Student: The target is the tRNA(fMet)-specific endonuclease VapC from an uncultured Sulfurovum species: MSGSNNVLLDSNILIYLSQKKLSIDEVFEDNCKYFISIISYMEILSYNFTSREEENFIHKLLSLFEIIDITKNIADQVIKLKKQRKIKLPDAIIVATTLHKNMTLYTNDQQLHSVENLKTKFFSVTH

The starting binder is a nanobody: QVQLQESGGGLVQPGGSLRLSCTASESNFIIHFMGWYRQISGKERELVARIFDDGDDTDYSDSVKGRFTITRDNTKNTVYLQMNSLKRGDTAVYYCNAFYQRDGFINGIWGQGTQVTVSS

Folding the sequences together gives this model.
Amino acid sequence: MSGSNNVLLDSNILIYLSQKKLSIDEVFEDNCKYFISIISYMEILSYNFTSREEENFIHKLLSLFEIIDITKNIADQVIKLKKQRKIKLPDAIIVATTLHKNMTLYTNDQQLHSVENLKTKFFSVTH
Amino acid sequence: QVQLQESGGGLVQPGGSLRLSCTASESNFIIHFMGWYRQISGKERELVARIFDDGDDTDYSDSVKGRFTITRDNTKNTVYLQMNSLKRGDTAVYYCNAFYQRDGFINGIWGQGTQVTVSS
Repeated sequence: MSGSNNVLLDSNILIYLSQKKLSIDEVFEDNCKYFISIISYMEILSYNFTSREEENFIHKLLSLFEIIDITKNIADQVIKLKKQRKIKLPDAIIVATTLHKNMTLYTNDQQLHSVENLKTKFFSVTH
Repeated sequence: QVQLQESGGGLVQPGGSLRLSCTASESNFIIHFMGWYRQISGKERELVARIFDDGDDTDYSDSVKGRFTITRDNTKNTVYLQMNSLKRGDTAVYYCNAFYQRDGFINGIWGQGTQVTVSS
């Protein structure tokens, strides 16, 4: 069993944290390292936040994460995934990155449950 | 292991003031967020105030905005909550919380809590 837990965060998880629909203590577990894909970085920073407080919070959160670029090996995995199943490109990048790096994906997209060998943790959004 | 040491709770009359403090037991790590949550009897724990590692960015619940002030002394790994104009509805157990990073790993910790009672 690995002595570390490497977590890839879906962009929606970060947005929900900034909106207080998820709490920090629900998402950040002890003894974990947190990562995002470059695609999530672009999605998050292009998001139109409705308040300055939300935007400031997300910038602070991003300083905690290592950003993972789309390498050729990850791109090849994306191509393979898209040939095997109906999946949108951003999701395929997230899934391929997670599988390639042997991580756990934090997401609220339960449809990803069916992806073979994908380790996931799902979150319920509160109102 | 990092521990949080809280102090400053107690009994106070409505309109009074209290100052809470919370100190992390070690200094060989980076604390990214520190803050205070409270648990009013019969309710879930809620955020009161949070302060980021640069000391300038703060977040307050609407119920305390304008009355409570959070400040941070990074040289002492200490956060302070100045609570002014206290109301009976502020009666709760107040918990210090911190998120820190050591060797690339993020960990969250909670204090044991301190009782604040606003009563005449």

Where do they meet?

Tutor: The structures and binding effects we discuss all come from computation, with nothing measured. Numbering runs sequentially along each chain, without an antibody scheme. The target offers a hydrophobic patch of Ile24, Phe28, Tyr34, Phe57, Leu61 and Leu64, bordered by charged residues including Lys20, Asp25, Asp30 and Lys60. The binder's CDR1 loop rests on Ile24 and Leu64, while CDR2 covers Phe57 and forms salt bridges with both lysines. CDR3 lies along the stretch from Asp30 to Tyr34, making backbone hydrogen bonds with a target strand.

Student: What does the first round, binder Asp53 to Val, do?

Tutor: The modelled interface improves, and this becomes the running best, on which the next mutation is made. Neither side chain at this CDR2 position keeps a steady hold on the target, and binder Asn107 stops resting against target Asn31, so the contacts don't explain the gain.

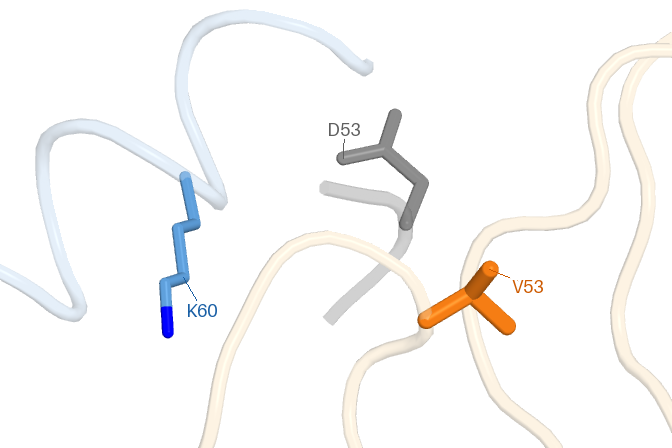
Asp53 to Val, with the old side chain gray, the new one orange and target Lys60 blue. Only one of the repeated predictions is pictured each time, with dashes for its possible hydrogen bonds; only those that persist from model to model count as bonds in the text.

Student: How about His32 to Tyr in CDR1?

Tutor: It scores far below the running best and is dropped. Histidine leans on target Leu64, whereas the tyrosine variant cannot be placed reliably. That leaves no contacts to show why the larger ring fares poorly in this setting.

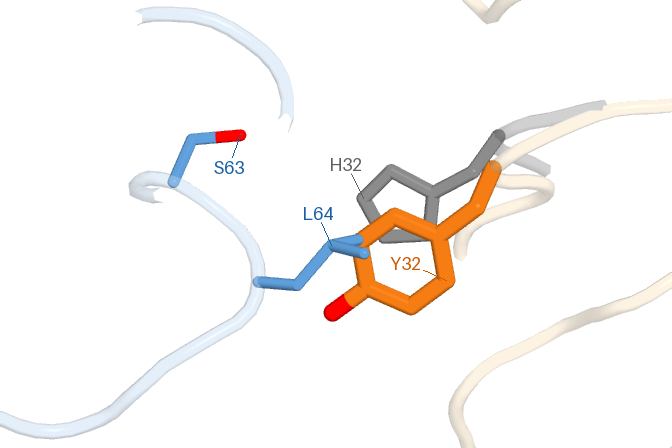
His32 to Tyr beside target Ser63 and Leu64.

Student: And Gln101 to Val with Asn107 to Thr?

Tutor: The pair is predicted to diminish binding sharply. These CDR3 amides hydrogen-bond to the target backbone, Gln101 at Leu64 and Asn107 at Asn31. Valine cannot make such a bond and threonine has less reach, which may matter, but the variant has no dependable structure and either mutation could be responsible.

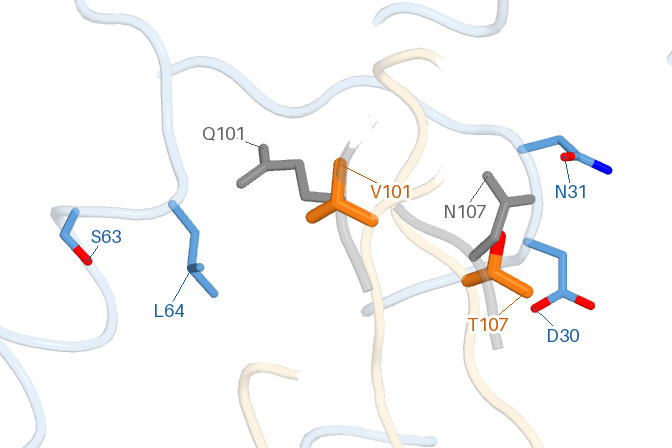
Gln101 to Val and Asn107 to Thr, with target Asp30, Asn31, Ser63 and Leu64.

Student: What happens with Phe105 to Ala?

Tutor: The modelled interface deteriorates. This CDR3 ring lies across target Asn31, Cys32 and Lys33, and with alanine the binder's placement becomes uncertain. A methyl group probably covers too little of that strand.

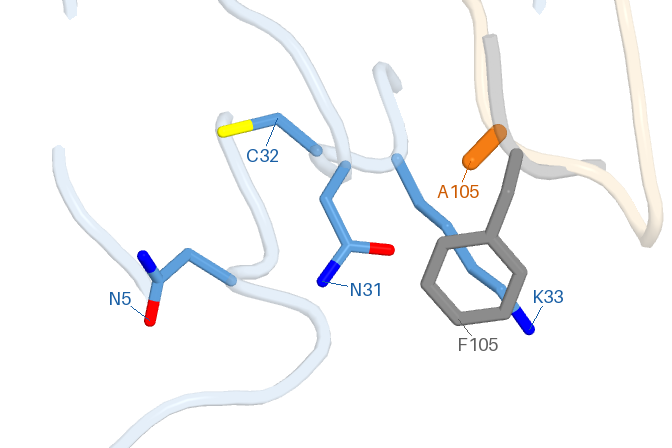
Phe105 to Ala near target Asn5, Asn31, Cys32 and Lys33.

Student: What about Gln101 to His and Asp103 to Tyr, both in CDR3?

Tutor: Together they score far below the running best. Gln101 bonds to the backbone of target Leu64, while Asp103 only grazes target Lys33. No trustworthy arrangement emerges afterward. Losing the glutamine is again a suspect, although the bulky tyrosine could also contribute.

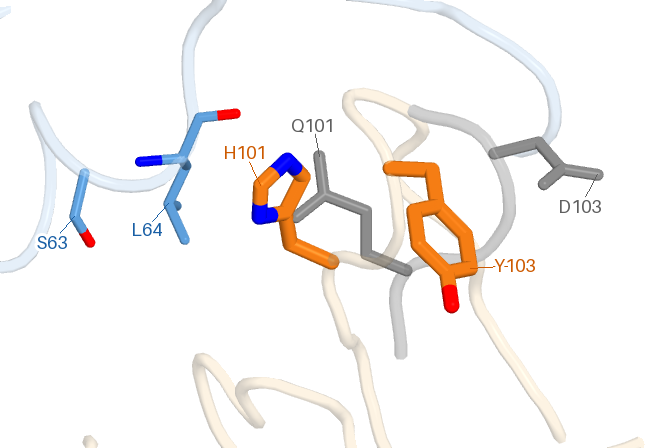
Gln101 to His and Asp103 to Tyr, with target Ser63 and Leu64.

Student: How does a round of Arg50 to Lys, Phe52 to Tyr and Asp103 to Glu fare?

Tutor: It is predicted to diminish binding. In CDR2, Arg50 lies against target Ile24 and forms a salt bridge with Asp25, but the shorter lysine hardly reaches either. Tyr52 keeps the contact with target Phe57 and loses Lys60. Glu103 skims target Lys33 as aspartate does. The lost salt bridge is a plausible cause, since keeping a charge need not keep its geometry.

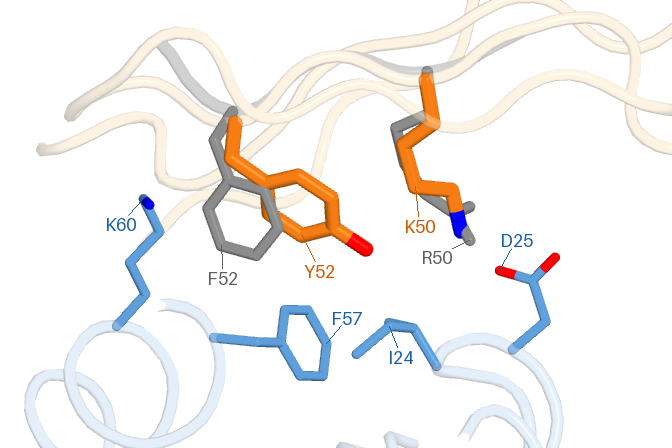
Arg50 to Lys and Phe52 to Tyr, with target Ile24, Asp25, Phe57 and Lys60.

Student: Suppose Phe52 to Tyr comes with Asp56 to Tyr and Phe105 to Val?

Tutor: That scores about level, so the running best stays. Tyr52 trades target Lys60 for Ile24 while keeping Phe57, and position 56 loses its faint touch on Lys60. Val105 still meets target Asn31 and Lys33, though not Cys32. Elsewhere, binder Asp54 settles against Lys60, while binder Phe99 and Ile106 lose target Ile24 and Phe28, respectively. Gains and losses may cancel.

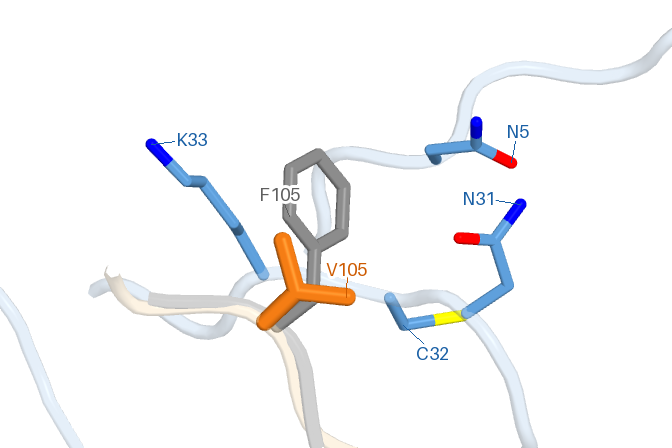
Phe105 to Val beside target Asn5, Asn31, Cys32 and Lys33.

Student: And Phe33 to Asp, Phe52 to Trp and Thr58 to Ser?

Tutor: The modelled interface deteriorates badly. In the running best, Phe33 covers target Ile24 and Leu64, Phe52 meets target Phe57 and Lys60, and the backbone of Thr58 bonds to target Lys20. The variant has no reliable placement. Burying a charge against hydrophobic residues is usually costly, so I suspect Asp33, though it isn't tested alone.

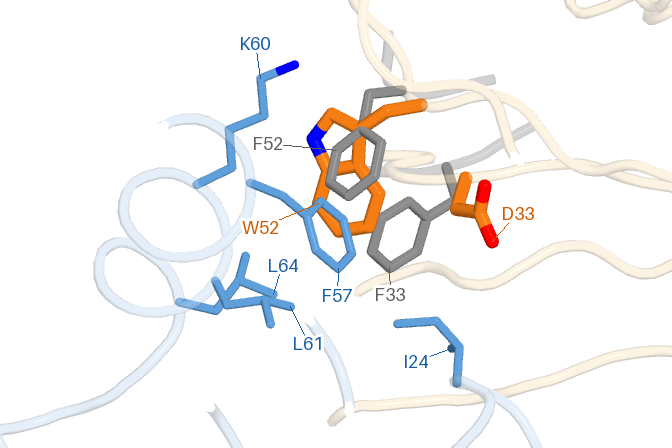
Phe33 to Asp and Phe52 to Trp, with target Ile24, Phe57, Lys60, Leu61 and Leu64.

Student: What comes of Phe52 to Ile, Asp57 to Ser and Ile106 to Leu?

Tutor: Predicted binding is about unchanged, and none is kept. The binder shifts, however. Ile52 meets target Asn56 and Lys60, leaving Phe57, and Ser57 hydrogen-bonds to Asn56 where aspartate only brushes the target. Leu106 touches target Leu64 and Phe65, giving up isoleucine's contacts with Phe28 and Tyr34 and its backbone bonds to the strand. Binder His32 gains target Lys60 and binder Phe33 swaps Ile24 for Phe57, but binder Tyr37 and Arg50 lose their bonds to Asp25. Similar outcomes can hide quite different interfaces.

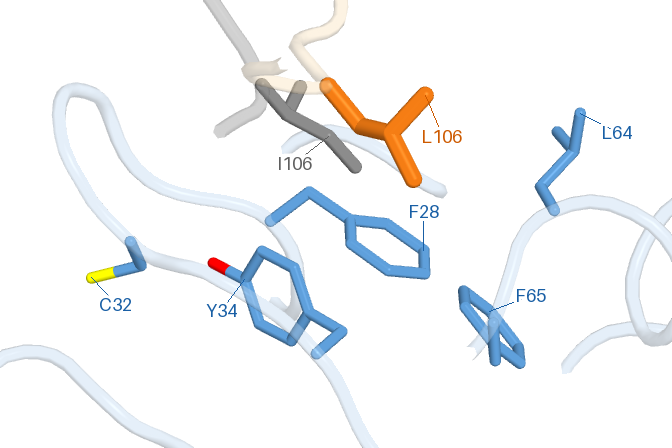
Ile106 to Leu among target Phe28, Cys32, Tyr34, Leu64 and Phe65.

Student: How about Phe52 to Pro, Thr58 to Phe and Gln101 to Thr?

Tutor: This design scores far below the running best. The original residues engage target Phe57 and Lys60, Lys20, and the Leu64 backbone, respectively, and the new complex is too uncertain to read. Proline might distort CDR2, or threonine might fall short of glutamine's bond, but the effects can't be separated.

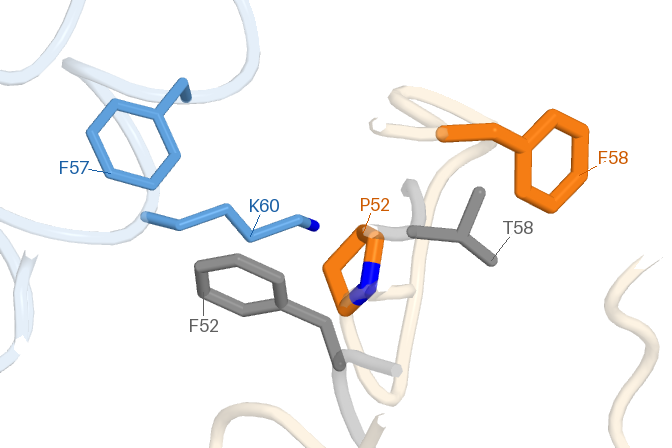
Phe52 to Pro and Thr58 to Phe, with target Phe57 and Lys60.

Student: What does Gly55 to Val do?

Tutor: It is predicted to boost binding, and joins Val53 in the running best. Glycine scarcely reaches target Lys60, whereas valine gives CDR2 a side chain that rests against it, plausibly using lysine's long hydrocarbon stem. Binder His32 and the backbone of Val53 also gain hydrogen bonds to Lys60, although binder Ile106 loses target Leu64.

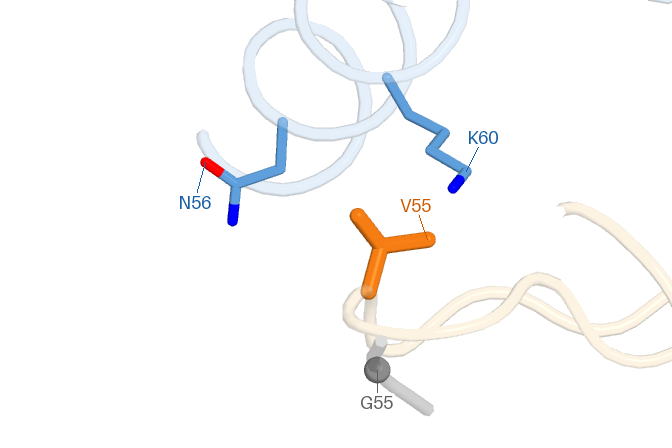
Gly55 to Val beside target Asn56 and Lys60.

Student: And Phe52 to Ile by itself?

Tutor: It scores below the running best. Phenylalanine here touches target Phe57, and isoleucine touches both Phe57 and Lys60. CDR3 gains contacts with target Phe28 and Leu64, but binder Asp57 loses its salt bridge to target Lys20. That loss may outweigh the added packing.

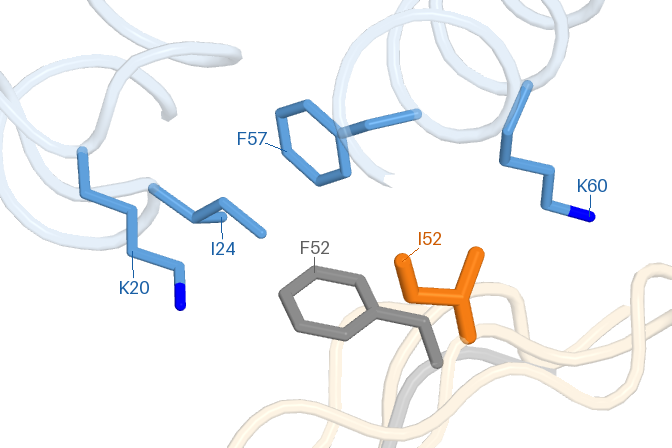
Phe52 to Ile, with target Lys20, Ile24, Phe57 and Lys60.

Student: What about Asp57 to Glu, Gly104 to Asn and Phe105 to Trp?

Tutor: The modelled interface deteriorates severely. Beforehand, Asp57 pairs with target Lys20 and touches Phe57, Gly104 skirts target Cys32 and Lys33, and Phe105 covers that strand. Afterward, no convincing complex is predicted. All the replacements are larger, and glycine allows unusual backbone angles, so crowding or loop strain is possible.

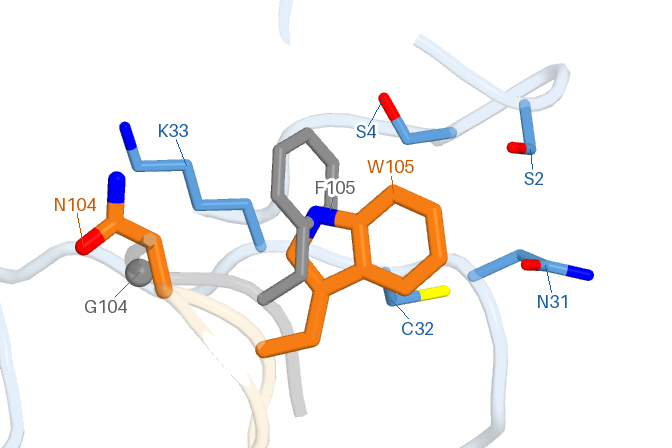
Gly104 to Asn and Phe105 to Trp, with target Ser2, Ser4, Asn31, Cys32 and Lys33.

Student: What about Asp57 to Asn, Phe105 to Tyr and Ile106 to Leu?

Tutor: The combination scores above the running best and replaces it. Asn57 holds target Lys20 by a hydrogen bond in place of the salt bridge and stays against Phe57. Tyr105 keeps target Cys32 and Lys33 but not Asn31. Leu106 retains target Phe28, Tyr34 and the backbone bonds to the strand, and adds Leu64. Binder Asp59 and Phe99 lose their packing against Lys20 and Ile24, respectively. Leucine's different branching may suit the hydrophobic patch, but the gain belongs to the set.

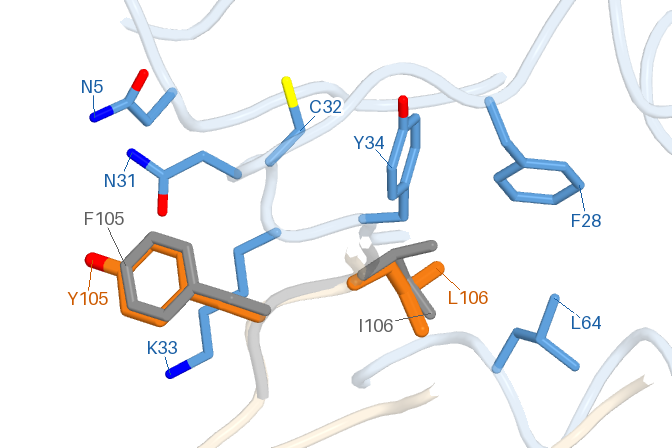
Phe105 to Tyr and Ile106 to Leu, with target residues including Phe28, Cys32, Lys33, Tyr34 and Leu64.

Student: How does Phe99 to Tyr fare?

Tutor: Predicted binding holds about steady, so phenylalanine stays. It rests on target Phe28 from CDR3, while tyrosine only brushes Phe28 and Asp30, and binder Leu106 loses target Leu64. The added hydroxyl finds no steady partner here.

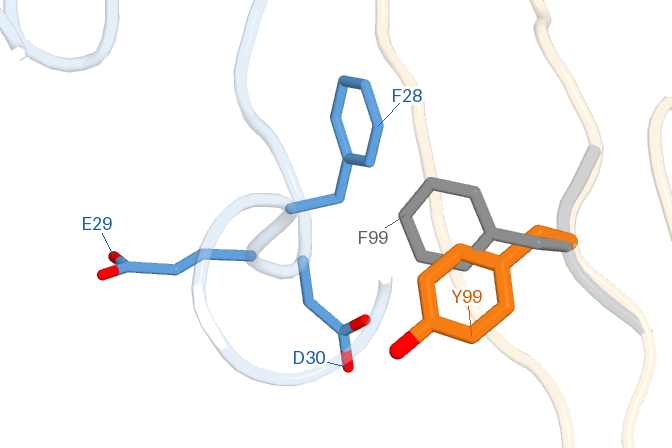
Phe99 to Tyr near target Phe28, Glu29 and Asp30.

Student: And Phe52 to Met with Gly108 to Arg?

Tutor: The modelled interface improves, and both are carried forward. Met52 leaves target Ile24, keeps Phe57 and adds Lys60 and Leu61. In CDR3, Gly108 offers only a backbone bond to target Asp30. Arginine keeps that bond, lies against Asp30, forms salt bridges with it and Asp25, and bonds to the backbone of target Phe28. Binder Phe33, Asp54 and Thr58 gain contacts, while His32 and Val53 release target Lys60. A flexible hydrophobic chain and a positive charge by the acidic rim could each help.

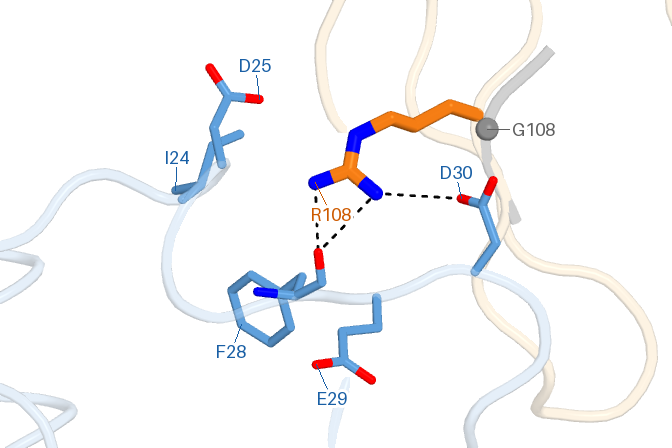
Gly108 to Arg, with target Ile24, Asp25, Phe28, Glu29 and Asp30.

Student: What happens with His32 to Tyr, Phe33 to Trp and Phe99 to Tyr?

Tutor: Together they are predicted to boost binding, and all are kept. Where histidine touches only target Leu64, Tyr32 lies against Lys60, Ser63 and Leu64, hydrogen-bonding to the Ser63 side chain and the backbones of Ser63 and Leu64. Trp33 keeps target Ile24, Phe57 and Leu61 and extends to Phe28 and Leu64. Tyr99 stays on Ile24 and adds a hydrogen bond to target Asp25. Binder Asn107 takes over packing against Asp30 from Arg108, which also loses its bond to Phe28.

Alone in earlier rounds, Tyr32 scores far lower and Tyr99 about level, so their value seems to depend on their neighbours.

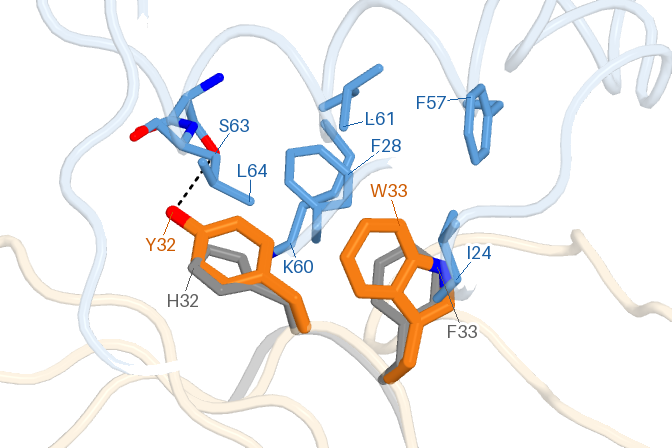
His32 to Tyr and Phe33 to Trp, with target Ile24, Phe28, Phe57, Lys60, Leu61, Ser63 and Leu64.

Student: Which design is best overall?

Tutor: That last one, which scores far above the start and has a confidently predicted interface: QVQLQESGGGLVQPGGSLRLSCTASESNFIIYWMGWYRQISGKERELVARIMVDVDNTDYSDSVKGRFTITRDNTKNTVYLQMNSLKRGDTAVYYCNAYYQRDGYLNRIWGQGTQVTVSS

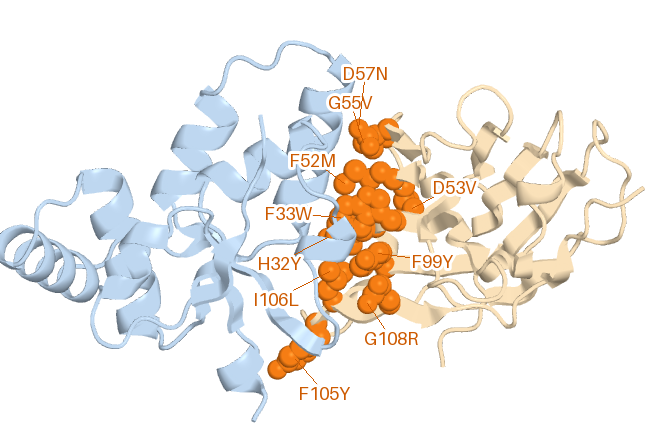
The final complex, with the target pale blue, the binder pale orange and side chains that differ from the start as orange spheres.

Student: So what does this target want from a binder?

Tutor: The predictions favor broad hydrophobic cover of the central patch, supplied by binder Trp33, Met52 and Leu106, with Val55 against target Lys60. Along the target strand, they favor backbone pairing through binder position 106 and a side chain such as phenylalanine or tyrosine at 105. Valine is preferred to aspartate at 53, for reasons the contacts don't reveal.

Around the rim, they favor matched polar groups. Binder Arg50 and Arg108 pair with target Asp25 and Asp30, and binder Asp54 and Asp59 with target Lys60 and Lys20. Binder Tyr37 and Tyr99 hydrogen-bond to Asp25, while Tyr32, Gln101 and Asn107 reach the target backbone.

They disfavor alanine at 105 and, as lone mutations in the settings tried, isoleucine at 52 and tyrosine at 32. A charge at 33, lysine at 50, proline at 52, extra bulk at 104 and 105, and replacing Gln101 also look risky, though that evidence comes only from combined mutations.